# Editing a minibinder against an Enterococcus fimbrial protein

The starting design is a helical, 94-residue minibinder that lies against helices of its target, an isopeptide-forming domain-containing fimbrial protein from Enterococcus.

Target sequence: MFLFYLVNVPPTPPAETKVPKVELTKTADKANAKVGEEITYTITAKNSGNGDWENGTITDKIPTEYVNLISGTTVVNGEKVEDNKVWKDNVLNVKQTIKAGESVTITFKVKTIKGAEGGKRLRMWQRQMIQTYHQLHQQKQKYL

Starting design: DDYGDMSEKQKKRFIRKVLLSLDIKDAVERQAAFNKVVDGLPGKVKKTFEKIKKEIDDDPEISFFFTKDQILLFLALALINIIKAFNKGSKSSQ

Structure prediction before any mutation:
């Protein structure tokens, strides 16, 4: 289970009422992986608010039933970071200030460890998403 | 029309709004536009949608396999199907 999380919002800002608005996204470089294959995850935290997000924390938990973190692969805004600085008990914890209008990008790699069962469930969910794209396309043709 | 029900013309209008919200390029604006469409739906439709949304939000495997943008697409399709299935003038026990 991956968990995206904002653990802190700064206190009410000064009289100009500047407020951060941080949105997290998570993407993977592949959805269909066999045992032993690598998946690169990218987490982007974008502050679309008009205030800085100070002393914030970006978190993510690796589902160790399915994958293991590949040591030494964590990069924060293009800079490689040591695992023990940002990982504890398979939970990513990156402390970050994100100025209004800016983004932070985190990448890391995992290796799949759950074989045919993991592949079947991944394929099932991939098929569900393909059906969703197809059906939405049909709805657009019908209604737009 | 009954404010708790939708005519076929109203259903088409809402479905078009859902689909147009998905064409917004910026992910944050796209989500906000979708949420605005949901907020404008009749309460019964909105309640049915929010139940499905909670089931998806609470599912640990969906969060593992899908991005937030992909979940939005799934929710949009579900909402369209809820709107299409909503019966005009259905009688509740009053």
């Amino acid at each position: 289970m991956f968990l995206f999380y904002l653990v802190n919002v700064p206190p009410t800002p000064p009289a100009e009422t500047k407020v951060p608005k941080v949105e997290l996204t998570k993407t993977a470089d592949k959805a269909n992986a066999k045992v032993g294959e690598e998946i690169t995850y990218t987490i982007t935290a974008k502050n679309s608010g008009n205030g800085d997000w100070e002393n914030g924390t970006i978190t993510d938990k690796i589902p160790t039933e399915y994958v293991n973190l590949i040591s030494g692969t964590t990069v924060v805004n293009g800079e490689k970071v040591e695992d023990n600085k940002v990982w504890k008990d398979n939970v990513l914890n990156v402390k970050q200030t994100i100025k209004a209008g800016e983004s932070v990008t985190i990448t890391f790699k995992v290796k799949t460890i759950k074989g045919a069962e993991g592949g079947k469930r991944l394929r099932m969910w991939q098929r569900q998403m393909i059906q969703t794209y197809h059906q939405l396309h049909q709805q657009k043709q019908k209604y737009l | 029309d009954d404010y708790g029900d939708m005519s076929e013309k109203q259903k088409k209008r809402f479905i078009r709004k859902v689909l147009l919200s998905l064409d917004i390029k910026d992910a944050v604006e796209r989500q906000a536009a979708f949420n605005k469409v949901v907020d404008g739906l009749p309460g019964k439709v909105k309640k049915t949608f929010e139940k499905i949304k909670k089931e998806i939000d609470d599912d640990p495997e969906i969060s593992f396999f899908f991005t937030k943008d992909q979940i939005l697409l799934f929710l949009a399709l579900a909402l369209i199907n809820i709107i299409k299935a909503f019966n005009k003038g259905s009688k509740s026990s009053q």

In binder helix 1, I15, L19 and L20 cover target Y143 and L144, while D23 pairs with target K140. Helix 4 and the following loop gather around target W125, with binder E61 salt-bridged to target R121. Helix 5 runs along the target from Q128 to K142. All structures and binding outcomes here are computed estimates, and none has been measured.

## Candidate 1: L77N

Looking at L77N, the predicted binding verdict is favorable. In helix 5, the leucine rests against target T132, Q135 and L136. Asparagine keeps these neighbors and adds a hydrogen bond to Q135, so an amide probably suits this partly polar patch. The edit is carried forward.

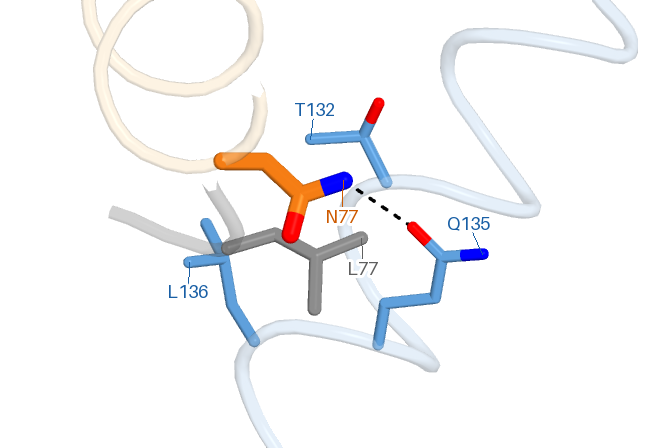
L77N, with the old side chain in gray, the new one in orange, and target T132, Q135 and L136 in blue. The close-ups each come from a single predicted structure, whose polar contacts are dashed; the text follows the consensus of the predictions, so the two can differ.

## Candidate 2: E61L/I62A/F66Y

Compared with the best design so far, the binder carrying E61L/I62A/F66Y shows essentially no change in predicted affinity. Binder L61 trades the salt bridge to target R121 for nonpolar contact, A62 still reaches target W125, and the new tyrosine hydrogen-bonds to the backbone of target Q126. Gains and losses may cancel, and the edits are dropped.

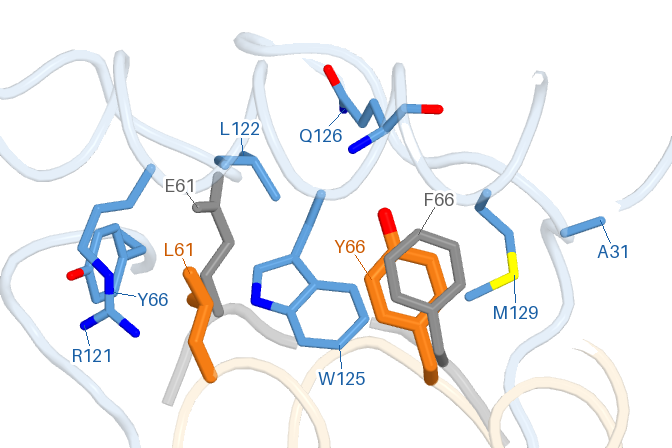
E61L and F66Y among target residues including Y66, R121, W125 and Q126.

## Candidate 3: K12W/I62V

For K12W/I62V, the prediction is that binding holds. Tryptophan in helix 1 lies against target Y143 as lysine does, and valine in helix 4 keeps isoleucine's contact with target W125. Neither finds a new partner, and neither is kept.

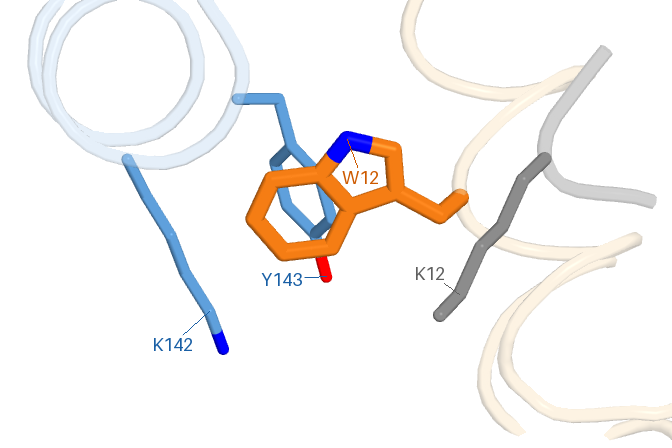
K12W beside target K142 and Y143.

## Candidate 4: R16Q/F74L

When it comes to R16Q/F74L, modelled binding stays about where it was. Binder Q16 keeps arginine's contact with target L144 and adds a hydrogen bond to the backbone of target Y143. The smaller L74 loses target W125 but retains Q128 and M129. These effects may offset each other, and the pair is set aside.

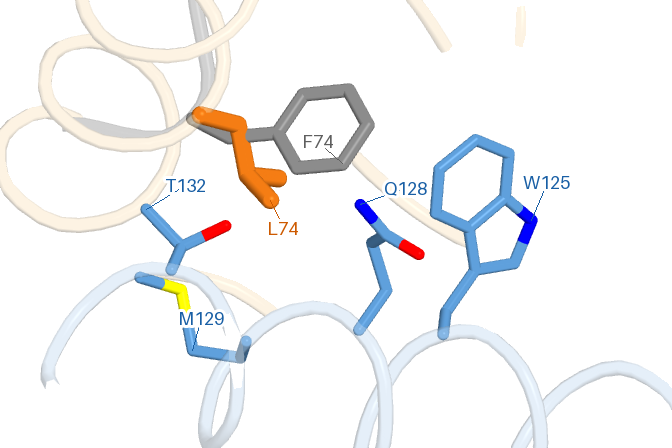
F74L facing target W125, Q128, M129 and T132.

## Candidate 5: G40S/L73A

For G40S/L73A, the computed verdict is favorable. Binder position 40, in helix 2, has no lasting target contact either way. In helix 5, alanine keeps leucine's contact with target Y133 and gives up L136. A small side chain may let the helix settle more comfortably, but neither edit is tested alone. Both are kept.

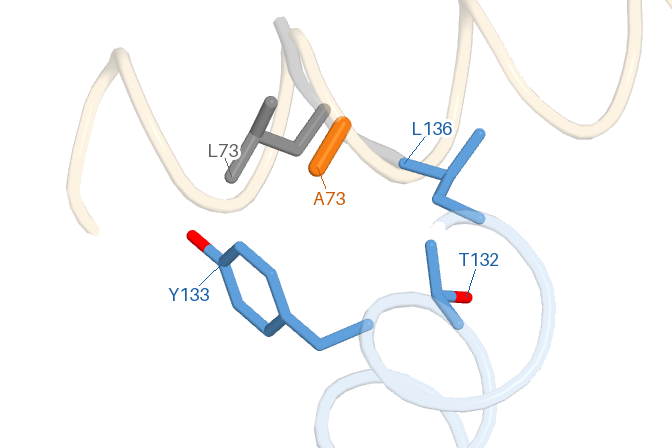
L73A near target T132, Y133 and L136.

## Candidate 6: S63Q/F64K

Against the best design so far, S63Q/F64K shows a large loss of predicted affinity. By this stage, binder F64 nestles among target K26, Y41, D60, I62, P63 and F108. Lysine exchanges that pocket for a salt bridge to target E65, while binder Q63 loses serine's glancing contact with target D60. The binder shifts, and its D26 parts from target K21. In this setting, the new charge pair apparently cannot repay the losses. The edits are discarded.

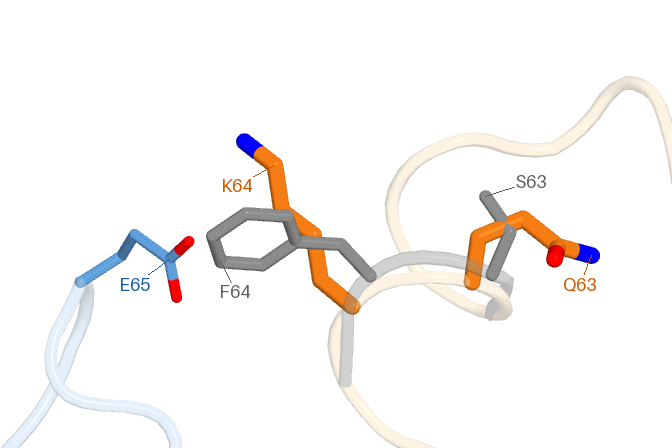
S63Q/F64K near target E65, with the old binder laid onto the new pose.

## Candidate 7: P60W/Q70A

With P60W/Q70A, binding is predicted to worsen sharply. In helix 4, proline touches target K61 and P63, whereas tryptophan meets target P63 and Y66. Binder position 70 only grazes the target before and after. The binder moves and loses contact with target K21 and E23, possibly to accommodate the bulky ring. Neither edit is retained.

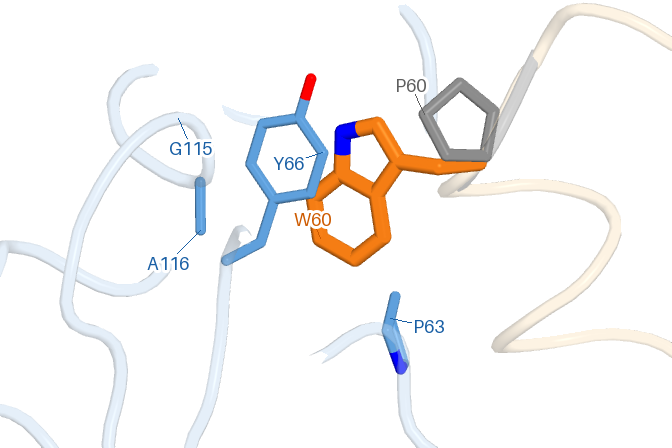
P60W near target P63 and Y66, with the old binder overlaid on the new pose.

## Candidate 8: F65I/A73Y

Turning to F65I/A73Y, modelled binding gets much worse. Binder I65 loses phenylalanine's contacts with target P63 and Y66, keeping L122 and gaining W125. Binder Y73 extends beyond target Y133 to L136. The pose shifts, again losing contacts at target K21 and E23. Either the missing ring or the added bulk could be responsible, and both edits are dropped.

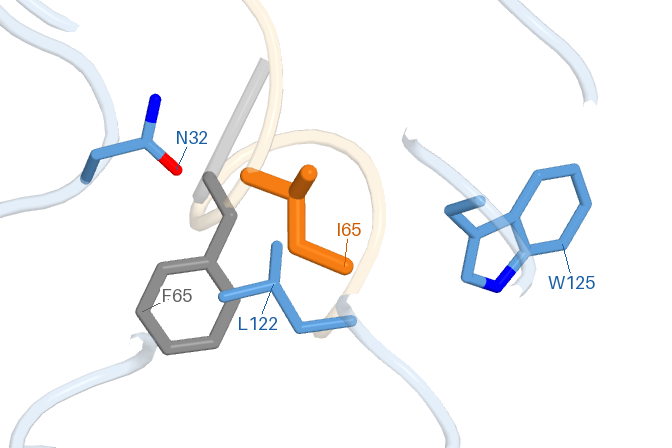
F65I near target N32, L122 and W125, with the old binder superimposed on the new pose.

## Candidate 9: E29K/A73F

Looking at E29K/A73F, the predicted verdict is unfavorable. Binder E29, in helix 2, forms a salt bridge with target K21, and lysine puts like charges together instead. Binder F73 touches target L136 in place of Y133. Repulsion is a plausible cost, and so is bulk at 73, where leucine, tyrosine and phenylalanine all appear on the losing side. The edits are not kept.

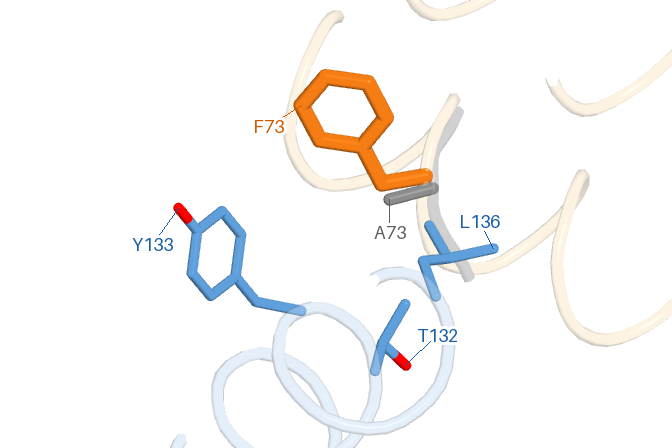
A73F beside target T132, Y133 and L136.

## Candidate 10: I56K/K68Y

Relative to the best design so far, I56K/K68Y shows a loss of predicted affinity. Binder position 56 still touches target W125, but now carries a charge. Position 68, in helix 5, leaves target L24 for the strand residues T59, D60 and K61. The shifted binder gains hydrogen bonds to target T57, which seemingly fail to offset losses at K21 and E23. The pair is set aside.

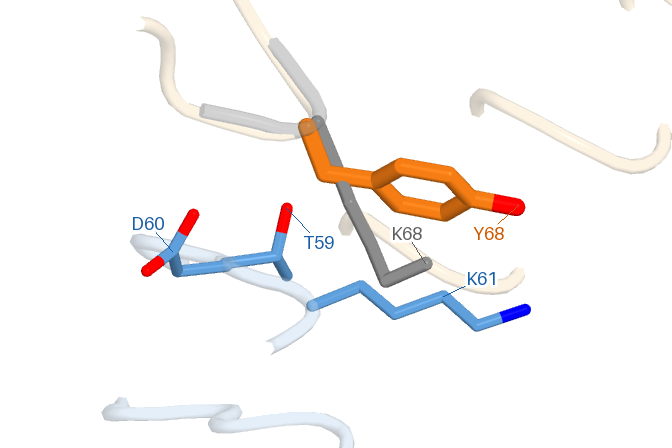
K68Y against target T59, D60 and K61, with the old binder laid onto the new pose.

## Candidate 11: I15Q/F74R

For I15Q/F74R, the prediction is that binding worsens greatly. Binder I15 normally covers target Y143, and F74 lies against target W125, Q128 and M129. The edited binder cannot be placed reliably, so its contacts are unknown. Making both hydrophobic sites polar probably undermines the packing. The edits are discarded.

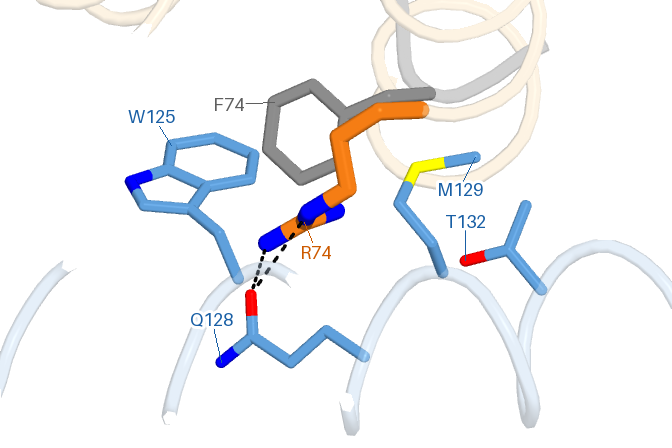
F74R with target W125, Q128, M129 and T132.

## Candidate 12: D2K/K17L

When it comes to D2K/K17L, computed binding gets better. Neither position 2, near the binder's N terminus, nor 17, in helix 1, touches the target consistently before or after. Binder F64 picks up target V67 while other contacts lapse, and the contacts do not explain the gain. Both edits are carried forward.

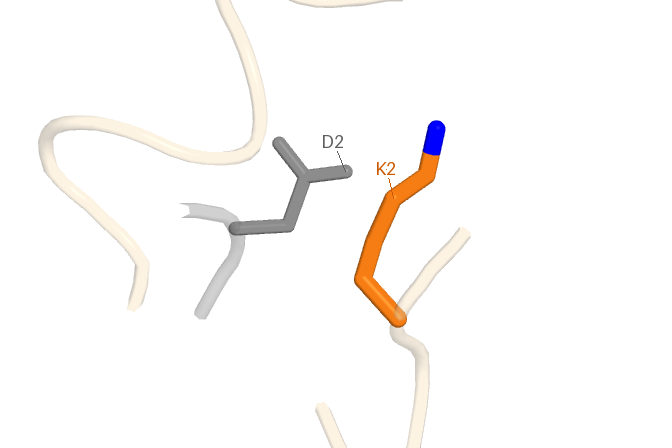
D2K, with the old binder overlaid on the new pose and no target residue close enough to draw.

## Candidate 13: I56V/D59N

On I56V/D59N, the predicted verdict is favorable. Valine in helix 3 withdraws from target W125. In the next loop, asparagine gives up the salt bridge to target R121 and only brushes W125. These losses offer no clear reason for the improvement. Both edits stay.

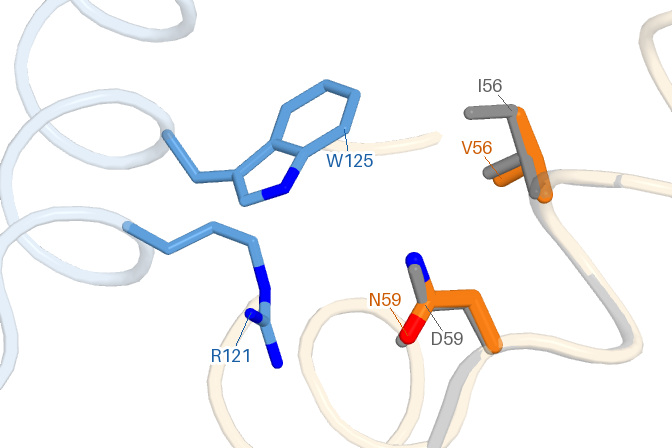
I56V/D59N near target R121 and W125.

## Candidate 14: K25P/I52R/F64K

Compared with the best design so far, K25P/I52R/F64K shows a gain in predicted affinity. Binder loop residue K25 has no stable partner, whereas proline rests on target W53 and E54 and makes a backbone hydrogen bond with target T57. Binder position 52 remains out of contact, and K64 again trades the phenylalanine's pocket for a salt bridge to target E65.

The binder shifts, bringing its D23 against target P20, K21 and V22. F64K also occurs in the much poorer candidate 6, so its effect may depend on context: proline could stiffen the loop in a pose that suits the lysine. No edit can be credited alone, and all three are kept.

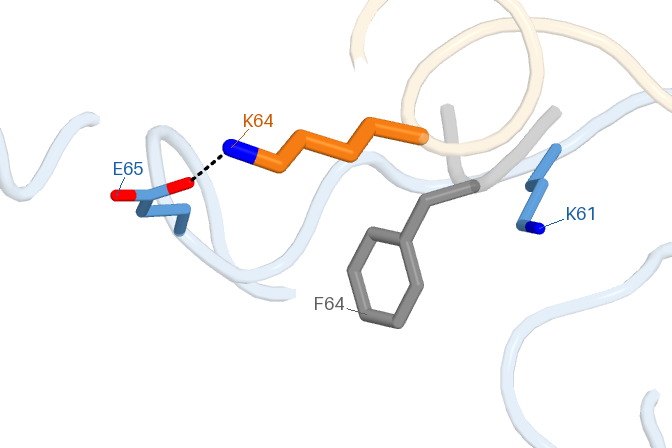
F64K near target K61 and E65, with the old binder superimposed on the new pose.

## Candidate 15: A27S/S63Q

With A27S/S63Q, binding is expected to hold. Serine in helix 2 touches target T57 as alanine does. Binder position 63 bonds to target K61 through its own backbone, which may explain why glutamine is tolerated in this pose. The edits are not adopted.

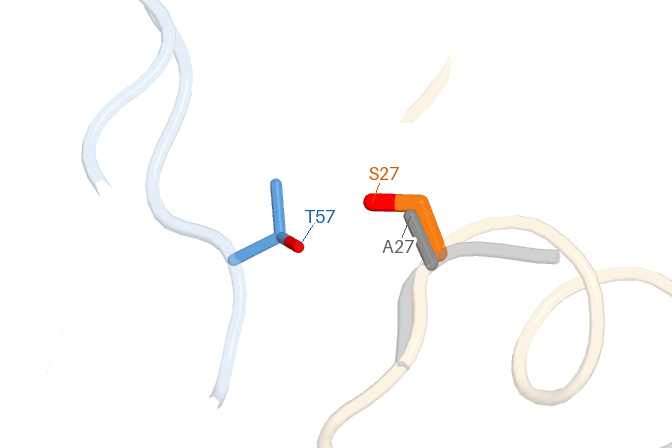
A27S beside target T57.

## Candidate 16: E61Y/K64N

Turning to E61Y/K64N, modelled binding gets far worse. Tyrosine touches target K114, G118 and R121 but loses glutamate's salt bridge to R121 and hydrogen bond to W125. Asparagine loses lysine's pairing with target E65. The binder shifts and its D23 leaves target P20 to V22, suggesting that helix 4's charges help hold this pose. Both edits are dropped.

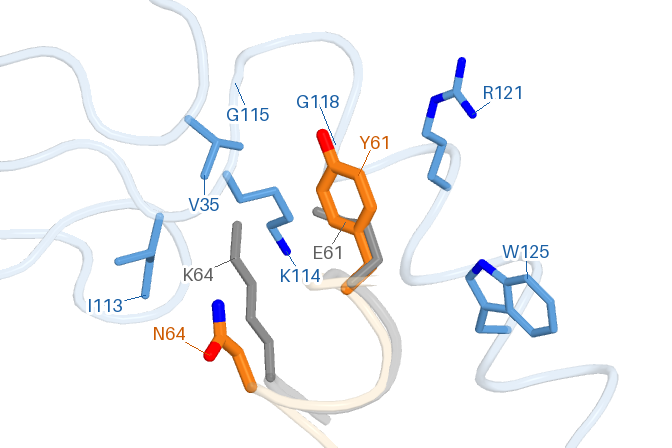
E61Y/K64N near target K114, G118, R121 and W125, with the old binder laid onto the new pose.

## The resulting design and what the target favors

Candidate 14 is the best overall, with far better predicted binding than the start and a confidently modelled interface. It carries D2K/K17L/K25P/G40S/I52R/I56V/D59N/F64K/L73A/L77N.

Final design: DKYGDMSEKQKKRFIRLVLLSLDIPDAVERQAAFNKVVDSLPGKVKKTFEKRKKEVDDNPEISKFFTKDQILAFLANALINIIKAFNKGSKSSQ

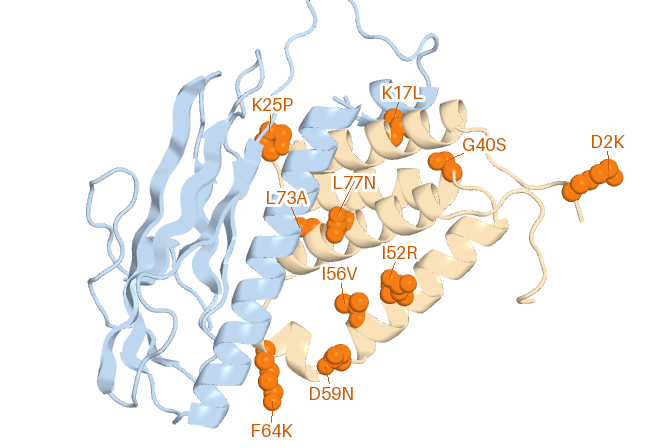
The final complex, with the target in pale blue, the binder in pale orange, and side chains that differ from the start as orange spheres.

The predictions favor hydrophobic cover for the target's helices: binder I15, L19 and L20 around target Y143 and L144, and binder I62, F65 and F66 around target W125. Smaller nonpolar residues seem tolerated at 62. Helix 5 fares best with a small residue at 73 and an amide at 77 to bond with target Q135, the only edit tested alone.

In the final pose, the favored binder also reaches the target's strands and loops. Its D23 engages target V22 while pairing with K140, and its P25 meets target W53 and T57. Complementary charges sit on helix 4, with binder E61 facing target R121 and binder K64 facing target E65.

The predictions disfavor bulky rings at binder positions 60 and 73, polar replacements at 15 and 74 together, a positive charge facing target K21, and removing the charges at both 61 and 64. Each warning comes from combined edits and may hold only for the pose in which it arises.